The binder covers a patch of the Actinomycetes nicotinamide-nucleotide amidohydrolase PncC where a β-strand and the first and last helices lie close together. The surface mixes leucines and valines with charged side chains and includes the end of the chain.

Target sequence: MSDASALLDLLRERGWTVAVAESLTGGQVASALVDVPGASAVMRGGVVAYATDVKRDVLGVDAALLAAEGAVHPEVARQMAAGVAALLGADVGIATTGVAGPDPQDGKDVGTVCIAVRTPVGEVVQTFHIDGDRAAIRSATTARALSETLLAL

Starting nanobody (VHH): DVQLVESGGGLVQPGGSLRLSCAASGRTSDIRLMGWFRQAPGKAREFVVAILRVGYTKDAVSLEGRFTISRDNAKNTVYLQINSLRPEDTAVYYCASRGELYYTEEDMESRFDYWGQGTLVTVSS

The predicted pose of the binder on its target:
Amino acid sequence: MSDASALLDLLRERGWTVAVAESLTGGQVASALVDVPGASAVMRGGVVAYATDVKRDVLGVDAALLAAEGAVHPEVARQMAAGVAALLGADVGIATTGVAGPDPQDGKDVGTVCIAVRTPVGEVVQTFHIDGDRAAIRSATTARALSETLLAL
Amino acid sequence: DVQLVESGGGLVQPGGSLRLSCAASGRTSDIRLMGWFRQAPGKAREFVVAILRVGYTKDAVSLEGRFTISRDNAKNTVYLQINSLRPEDTAVYYCASRGELYYTEEDMESRFDYWGQGTLVTVSS
């Protein structure tokens, strides 16, 4: 059983729906969830909030925070998760933001990633570093977002 | 509160197999995640494997699939099957569980609320 399949099963058990907000992963988290047959029962949709102003304007991430810390920050991820859940009427929000490379961004080194999961019973917010090229960083972030959400349910 | 009691530890020969049990009692309907950790002499306690209520399992990559977790919902019991035992598997094995609350911390150990007393597995060298 894949992490995505198990995640959807747990969401159905809890009676919860999910929405995703993705930056560096560019839709990979949403794609992994939709790949599972029956995802429509719990998957509300997602926003690829790749540009910083889209994080602010679509997901409601605080403008002062973005100006002070840039787009790669644990609090930005937390607000992205909360924002997408509110926007799409989901119980659970999953967010990813980070530096996939090849160049550093916003004062952060390549491989710096932030993940947030918001549920009705709490939040998980994590920052970590992933070694590898752009594809490896995006793929590992996607896998980590799914496993962290799974463990938060 | 949840109480966890491990059993099945003992002395085994290298290459052998052992099955550990962890019986849960108390507020078992609240349990969302159960797992096994181990602590070798002089080492930090390390994550081995976990199982969600729906049967999904997550194991530590470094253990090469030699450790299999399963559950019996009717008995509120999880099992750890350890195969191809090696001397370095000698450790106290702990059962742990987590309820509804979850954490903002990355550390796997801090994600578990209740712990058993442990059962010793010794693999003769």

Residues are numbered sequentially along each chain, not by an antibody scheme. All structures and effects on binding are computed rather than measured, and each outcome reflects how a structure prediction model rates the interface. Every round mutates the working design, meaning the best one so far.

## Round 1: Y56L, Y103H

Y56L in CDR2 and Y103H in CDR3 replace tyrosines whose contacts are unknown, since the starting design cannot be placed reliably on the target. The variant ranks worse and is dropped. It has no dependable placement either, so contacts cannot explain the result.

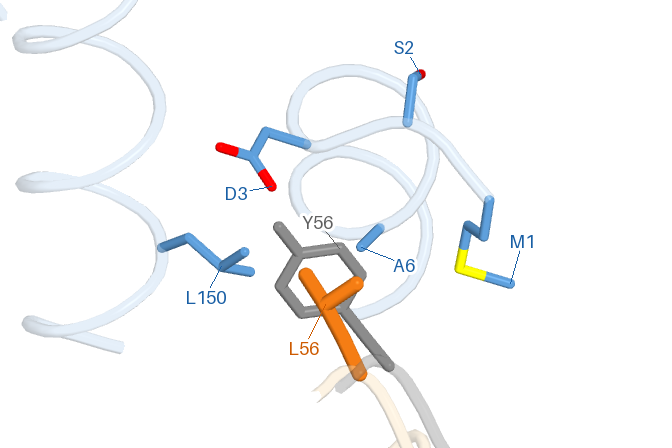
Y56L near target D3, A6 and L150, with the old side chain in gray, the new one in orange and target residues in blue. Dashes in these pictures mark polar contacts in a single prediction; a bond that most other predictions lack is treated as absent in the text.

## Round 2: L52N, E105F

L52N makes a CDR2 position polar, and E105F trades a CDR3 acid for an aromatic ring. Neither old residue has known contacts. Predicted affinity is higher, and this becomes the working design. N52 hydrogen-bonds to the backbone of target L150, and F105 makes a backbone hydrogen bond with target Q126. Anchoring on both helix and strand probably helps, though neither mutation is tested alone.

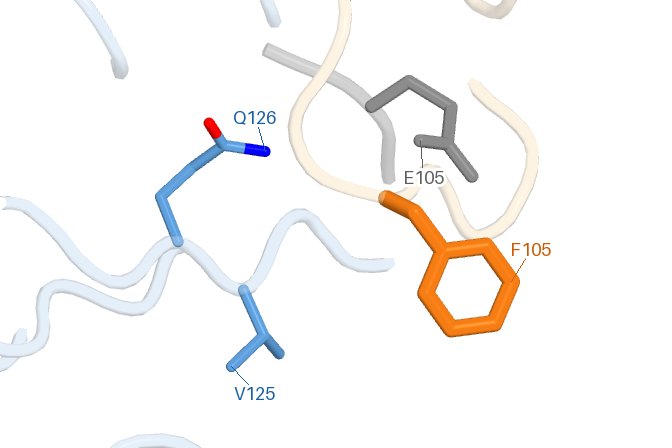
E105F beside target V125 and Q126.

## Round 3: N52Y, K58L, E100Q

In CDR2, N52Y replaces the asparagine bonded to target L150, and K58L a lysine resting on target L151. In CDR3, E100Q neutralizes a glutamate that pairs with target R14 and lies against V121. The variant ranks far worse and is discarded. It finds no clear placement, perhaps because the tyrosine crowds the helix end while the salt bridge disappears.

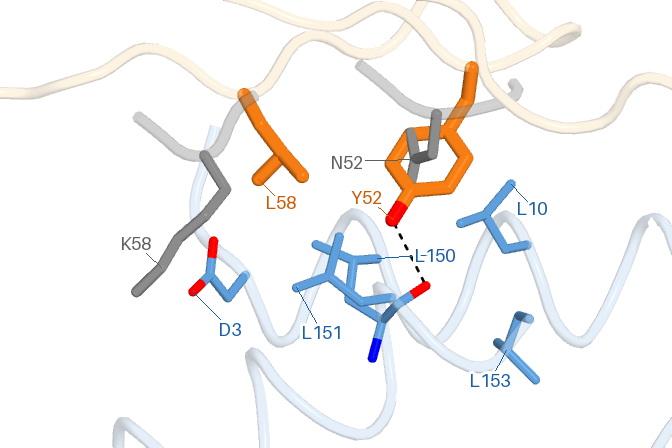
N52Y and K58L near target L150, L151 and L153.

## Round 4: E100T, T104V, F105Y

All are in CDR3. E100T removes the partner of target R14, T104V alters a residue grazing target E123 and V125, and F105Y adds a hydroxyl to the residue bonded to target Q126. The set is expected to reduce affinity and is not kept. T100 has no stable contact, while V104 and Y105 only brush the strand, which suggests a looser hold by CDR3.

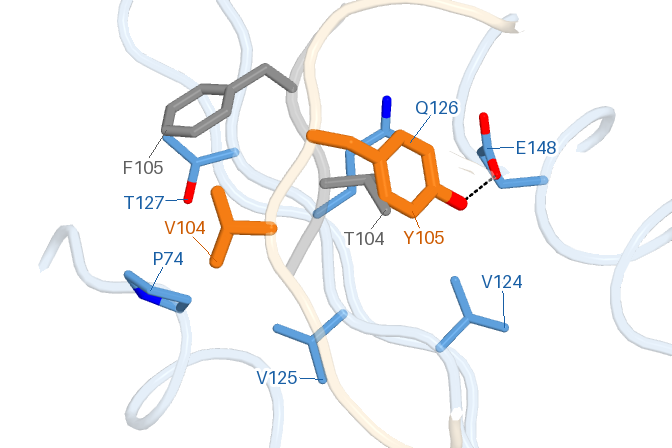
F105Y and T104V along target V124 to T127, with the old binder laid onto the new pose.

## Round 5: V54N, E100T

V54N puts an amide where a CDR2 valine leans on target L10, and E100T removes the charge that pairs with target R14. Predicted affinity is much lower, so the working design stays. No trustworthy pose emerges. Losing the salt bridge without a replacement may contribute, but the mutations cannot be judged separately.

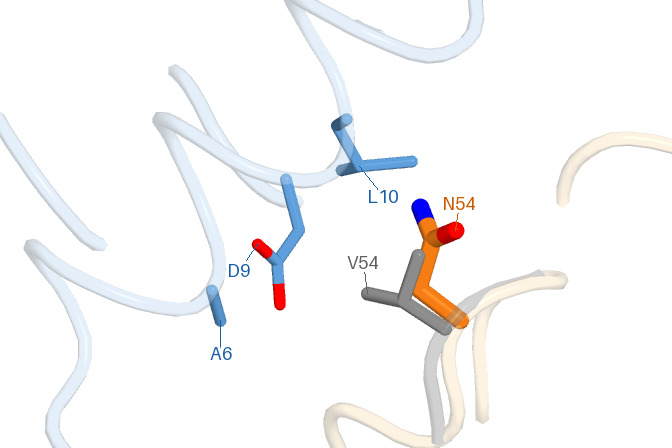
V54N near target A6, D9 and L10, with the variant laid onto the earlier design's pose.

## Round 6: Y56K, Y102K, E106L

Y56K replaces a CDR2 ring nestled against target D3, S147, L150 and L151. Y102K and E106L change CDR3 residues that skim target V121 and Q126, respectively. Together they are predicted to weaken binding and are set aside. The pose becomes uncertain, plausibly because a flexible, charged lysine covers the helical leucines less well than a ring.

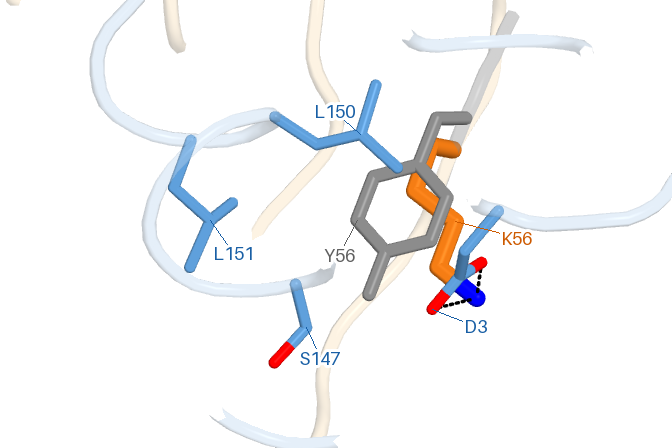
Y56K among target D3, S147, L150 and L151.

## Round 7: R32D, R53S

R32D in CDR1 and R53S in CDR2 remove arginines that form salt bridges with target E13. R32 also lies against the like-charged target R14. This variant ranks far worse and is dropped. It cannot be placed with confidence; one possibility is that the new aspartate turns attraction to target E13 into repulsion.

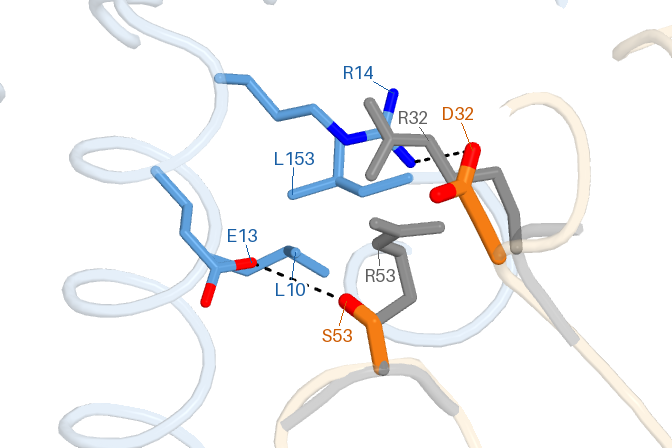
R32D and R53S near target E13 and R14.

## Round 8: R32Y, V54N, Y102N

R32Y puts a neutral ring in place of the arginine beside target E13 and R14. V54N changes the valine on target L10, and Y102N shrinks a residue that hardly reaches target V121. The combination is expected to enhance affinity greatly and becomes the working design.

The pose shifts. Y32 settles on target A152. N54 keeps the contact with target L10 and hydrogen-bonds to R14 and the L153 backbone, while N102 bonds to the backbone of target E123. N52 now also rests on target L151 and bonds to its backbone, and Y56 bonds to target D3. In exchange, binder R53 loses its salt bridge, and binder L33 and R98 lose their contacts with target L151.

The new hydrogen bonds and relief of repulsion near target R14 probably outweigh those losses. V54N also appeared in round 5, so the accompanying mutations matter and the credit belongs to the set.

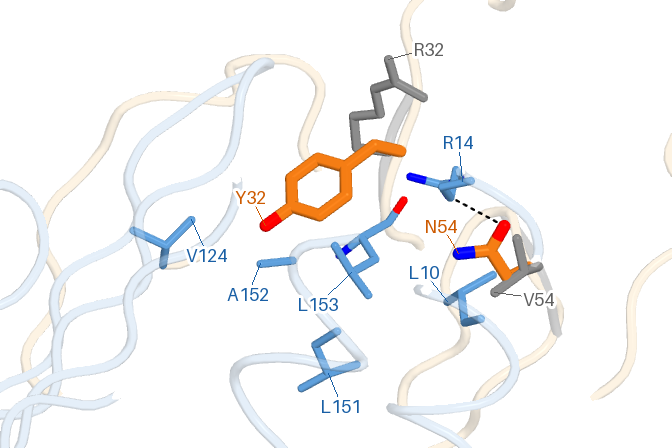
R32Y and V54N near target L10, R14, A152 and L153, with the old binder laid onto the new pose.

## Round 9: L101M, F105Y, R111Y

These mutations fall in CDR3. L101 touches target V121 and pairs backbones with E123. F105 lies over target V124 to Q126 and pairs backbones with V125 and T127. R111 forms a salt bridge with target E148. Predicted affinity is far lower, and the variant is rejected. No reliable pose remains; tyrosine cannot supply the charge of R111, which may be part of the cause.

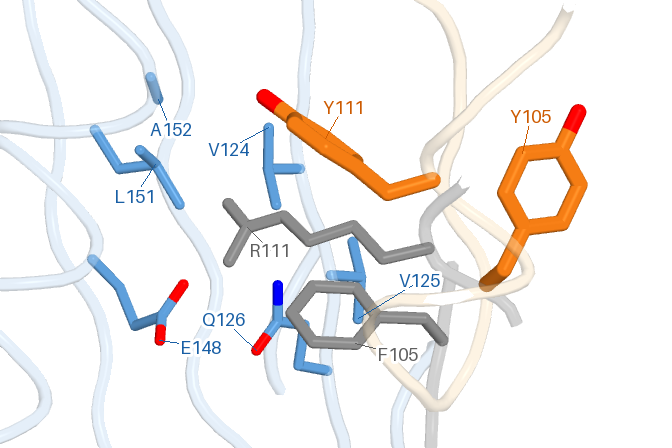
F105Y and R111Y near target V124, Q126 and E148.

## Round 10: F105Y, E106D

F105Y adds a hydroxyl to the ring lying on the target strand, and E106D shortens an acid that grazes target T127. Conservative as they are, the mutations are predicted to weaken binding sharply and are not kept. Y105 retains its backbone bond to target V125 but not T127, and L101 loses its bond to target E123. N102 gains contact with target G122 and R111 bonds to target Q126, apparently too little to offset strand pairing that frays at both ends.

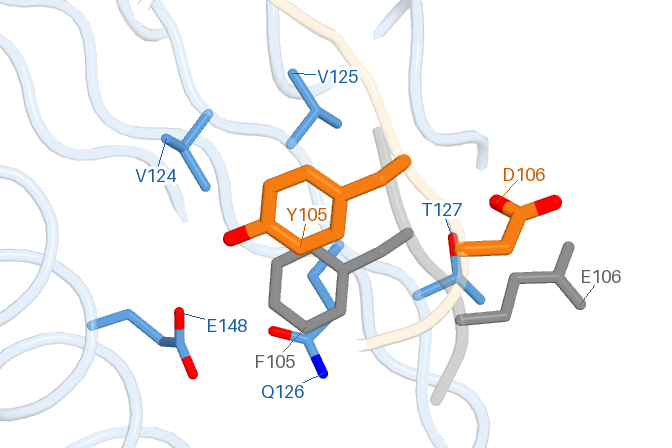
F105Y and E106D beside target V124 to T127 and E148.

## Round 11: Y32W, Y103L, F105Y

Y32W enlarges the ring on target A152. Y103L replaces a residue that covers target V124 and pairs backbones with E123 and V125, and F105Y alters the next ring along the strand. The result ranks far worse, leaving the working design unchanged.

W32 still meets target A152. L103 keeps its backbone bonds but leaves target V124, and Y105 holds only its bond to target V125. L101 gains packing but loses its backbone bond, and N52 no longer rests on target L151. A poorer fit along the strand is the likely cost.

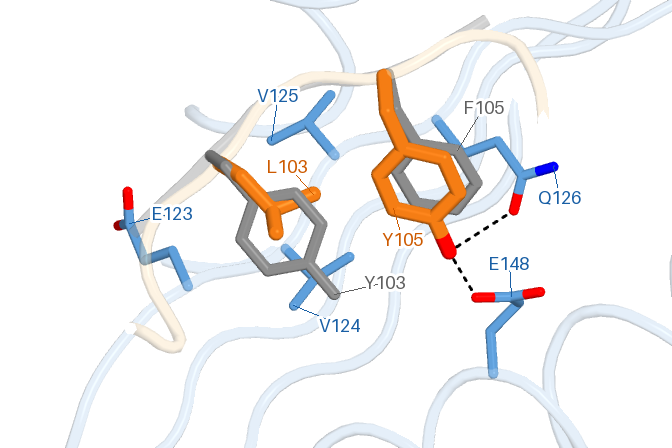
F105Y and Y103L along target E123 to Q126.

## Round 12: Y103F, T104F, F105W

Y103F removes a hydroxyl from the ring on target V124. T104F and F105W enlarge residues resting on target V125 and on V124 to Q126, respectively. A large reduction in affinity is expected, and the variant is discarded. Its placement is uncertain, possibly because the added bulk keeps the backbones from pairing.

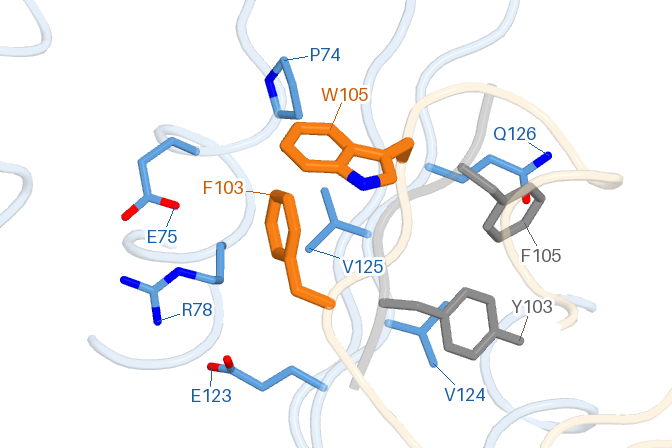
F105W and Y103F near target P74, R78 and E123 to Q126.

## Round 13: L101N, Y103E, F105I

L101N and Y103E put polar groups where binder side chains cover target V121 and V124. F105I swaps the ring over target V124 to Q126 for a branched chain. The variant ranks far worse and is dropped. It has no convincing pose, consistent with these valines preferring nonpolar cover. The new glutamate might also repel target E123.

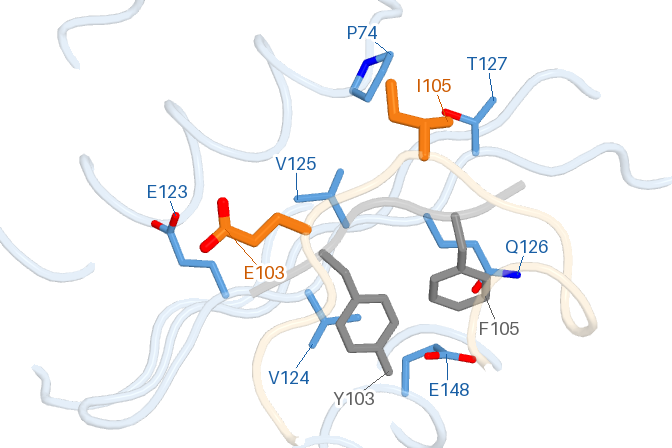
F105I and Y103E along target E123 to T127, with the variant laid onto the earlier design's pose.

## Round 14: N54H, E106Q

N54H changes the amide that touches target L10 and bonds to R14 and L153. E106Q neutralizes the acid skimming target T127. Predicted affinity is lower, so neither is kept. H54 preserves the asparagine's contacts and also leans on target R14, but N52 loses its bond to target L151. The larger ring may nudge CDR2 out of position.

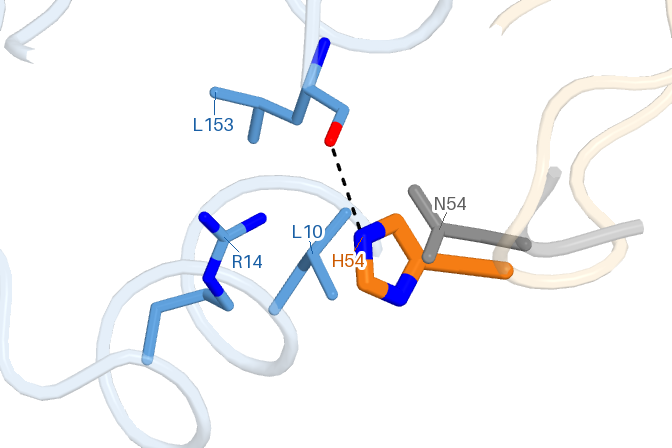
N54H beside target L10, R14 and L153.

## Round 15: N52L, N54V, F105E

N52L and N54V restore the starting residues where asparagines bond to target R14 and the backbone of L150, L151 and L153. F105E returns an acid in place of the ring on the strand. These reversions are predicted to weaken binding greatly and are rejected. The binder has no dependable placement, likely because leucine and valine side chains cannot hydrogen-bond and glutamate covers the target valines poorly.

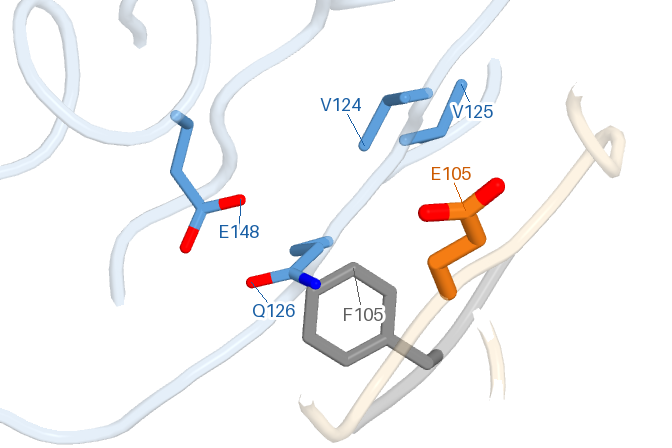
F105E near target V124, V125, Q126 and E148.

## Round 16: N52G, N54Y, Y103N

N52G deletes the side chain bonded to target L150 and L151, N54Y enlarges the one between target L10, R14 and L153, and Y103N removes the ring from target V124. The variant ranks far worse, and the working design stands. With no clear pose to inspect, disruption of both the helix and strand contacts is only a plausible explanation.

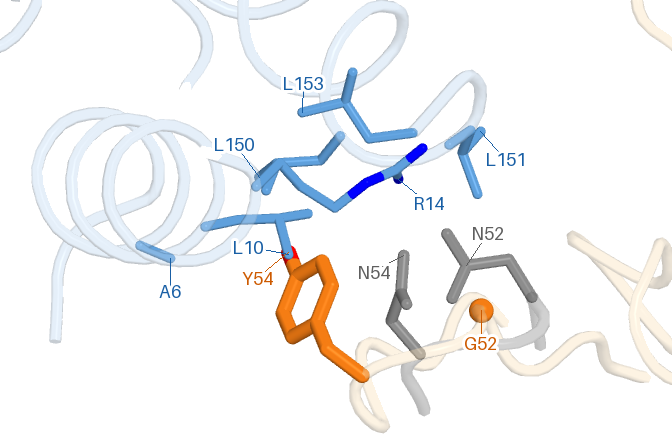
N54Y and N52G near target L10, R14, L150, L151 and L153.

## Round 17: Y32F, L101I, N102V

Y32F takes the hydroxyl off the ring on target A152. L101I reshapes the side chain on target V121, and N102V removes the amide bonded to target E123. Predicted affinity is much lower, and the set is dropped. The pose is unresolved. Valine cannot replace the amide's hydrogen bond, and adjacent β-branched residues may strain the loop.

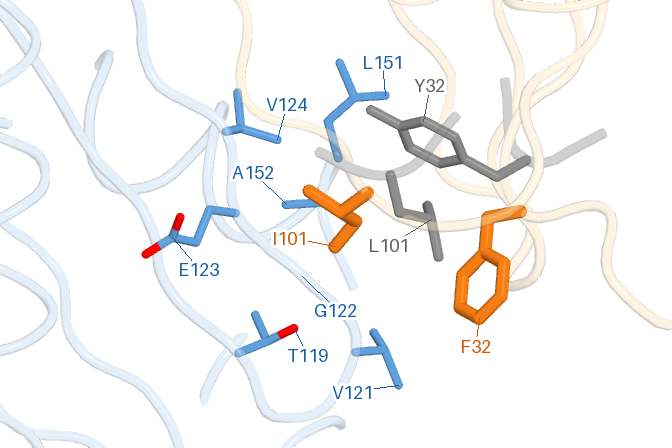
L101I and Y32F near target V121, E123 and A152.

## Round 18: N54V, K58L, F105Y

N54V removes the amide bonded to target R14 and L153. K58L replaces a lysine lying on target L151 near the like-charged R144, and F105Y modifies the ring on the strand. The variant ranks far worse and is not kept.

V54 touches only target L10, and L58 merely brushes the helix. Y105 keeps its backbone bonds and adds hydrogen bonds to target Q126 and E148, while L101 again trades its backbone bond for packing. The losses seem to outweigh both the new bonds and the removal of a repulsive charge.

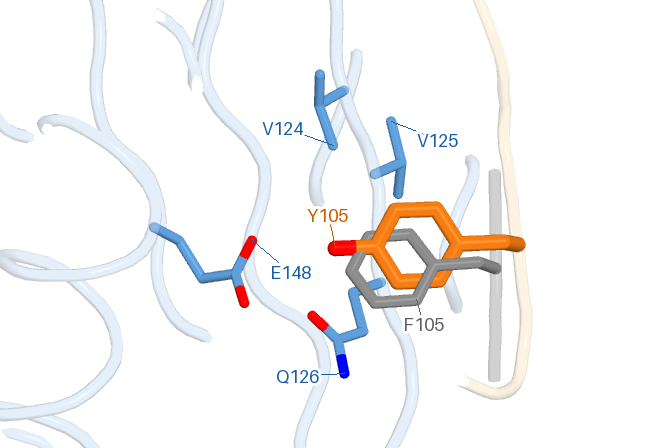
F105Y beside target V124, V125, Q126 and E148.

## The final design

The best design comes from round 8 and carries R32Y, L52N, V54N, Y102N and E105F. It ranks far better than the start, and its interface is predicted with moderate confidence.

Final sequence: DVQLVESGGGLVQPGGSLRLSCAASGRTSDIYLMGWFRQAPGKAREFVVAINRNGYTKDAVSLEGRFTISRDNAKNTVYLQINSLRPEDTAVYYCASRGELNYTFEDMESRFDYWGQGTLVTVSS

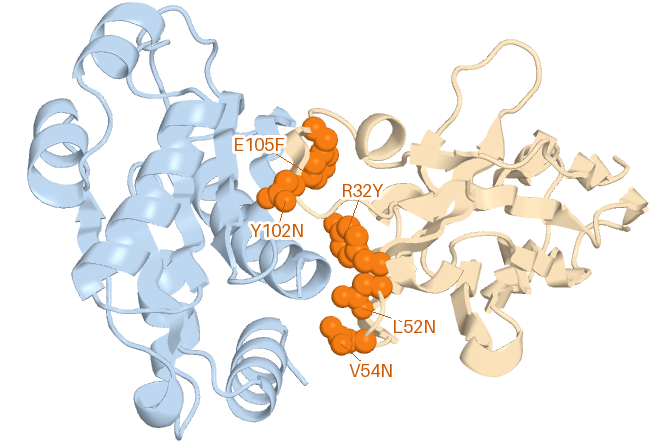
The whole final complex, with the target in pale blue, the binder in pale orange and side chains that differ from the start as orange spheres.

## What the predictions favor

Because mutations always came in groups, preferences at single positions are inferences. Along the target strand, the predictions favor a CDR3 whose L101, Y103 and F105 pair backbones with target E123, V125 and T127 while their nonpolar or aromatic side chains cover the valines. Between them, N102 supplies a hydrogen-bonding amide and T104 a small packing group. Binder R111 provides a positive charge for target E148.

At the helices, they favor compact amides at binder positions 52 and 54, which bond to the target's C-terminal backbone and R14. Tyrosines at binder positions 32 and 56 cover target A152 and the patch around L150 and L151, with binder K58 alongside.

The changes to avoid are bulky or nonpolar replacements for the asparagines, small polar or charged groups over the target valines, and extra bulk at binder positions 104 and 105. Even F105Y appears only in variants that rank lower. In these predictions, new side-chain contacts do not make up for lost backbone pairing with the strand.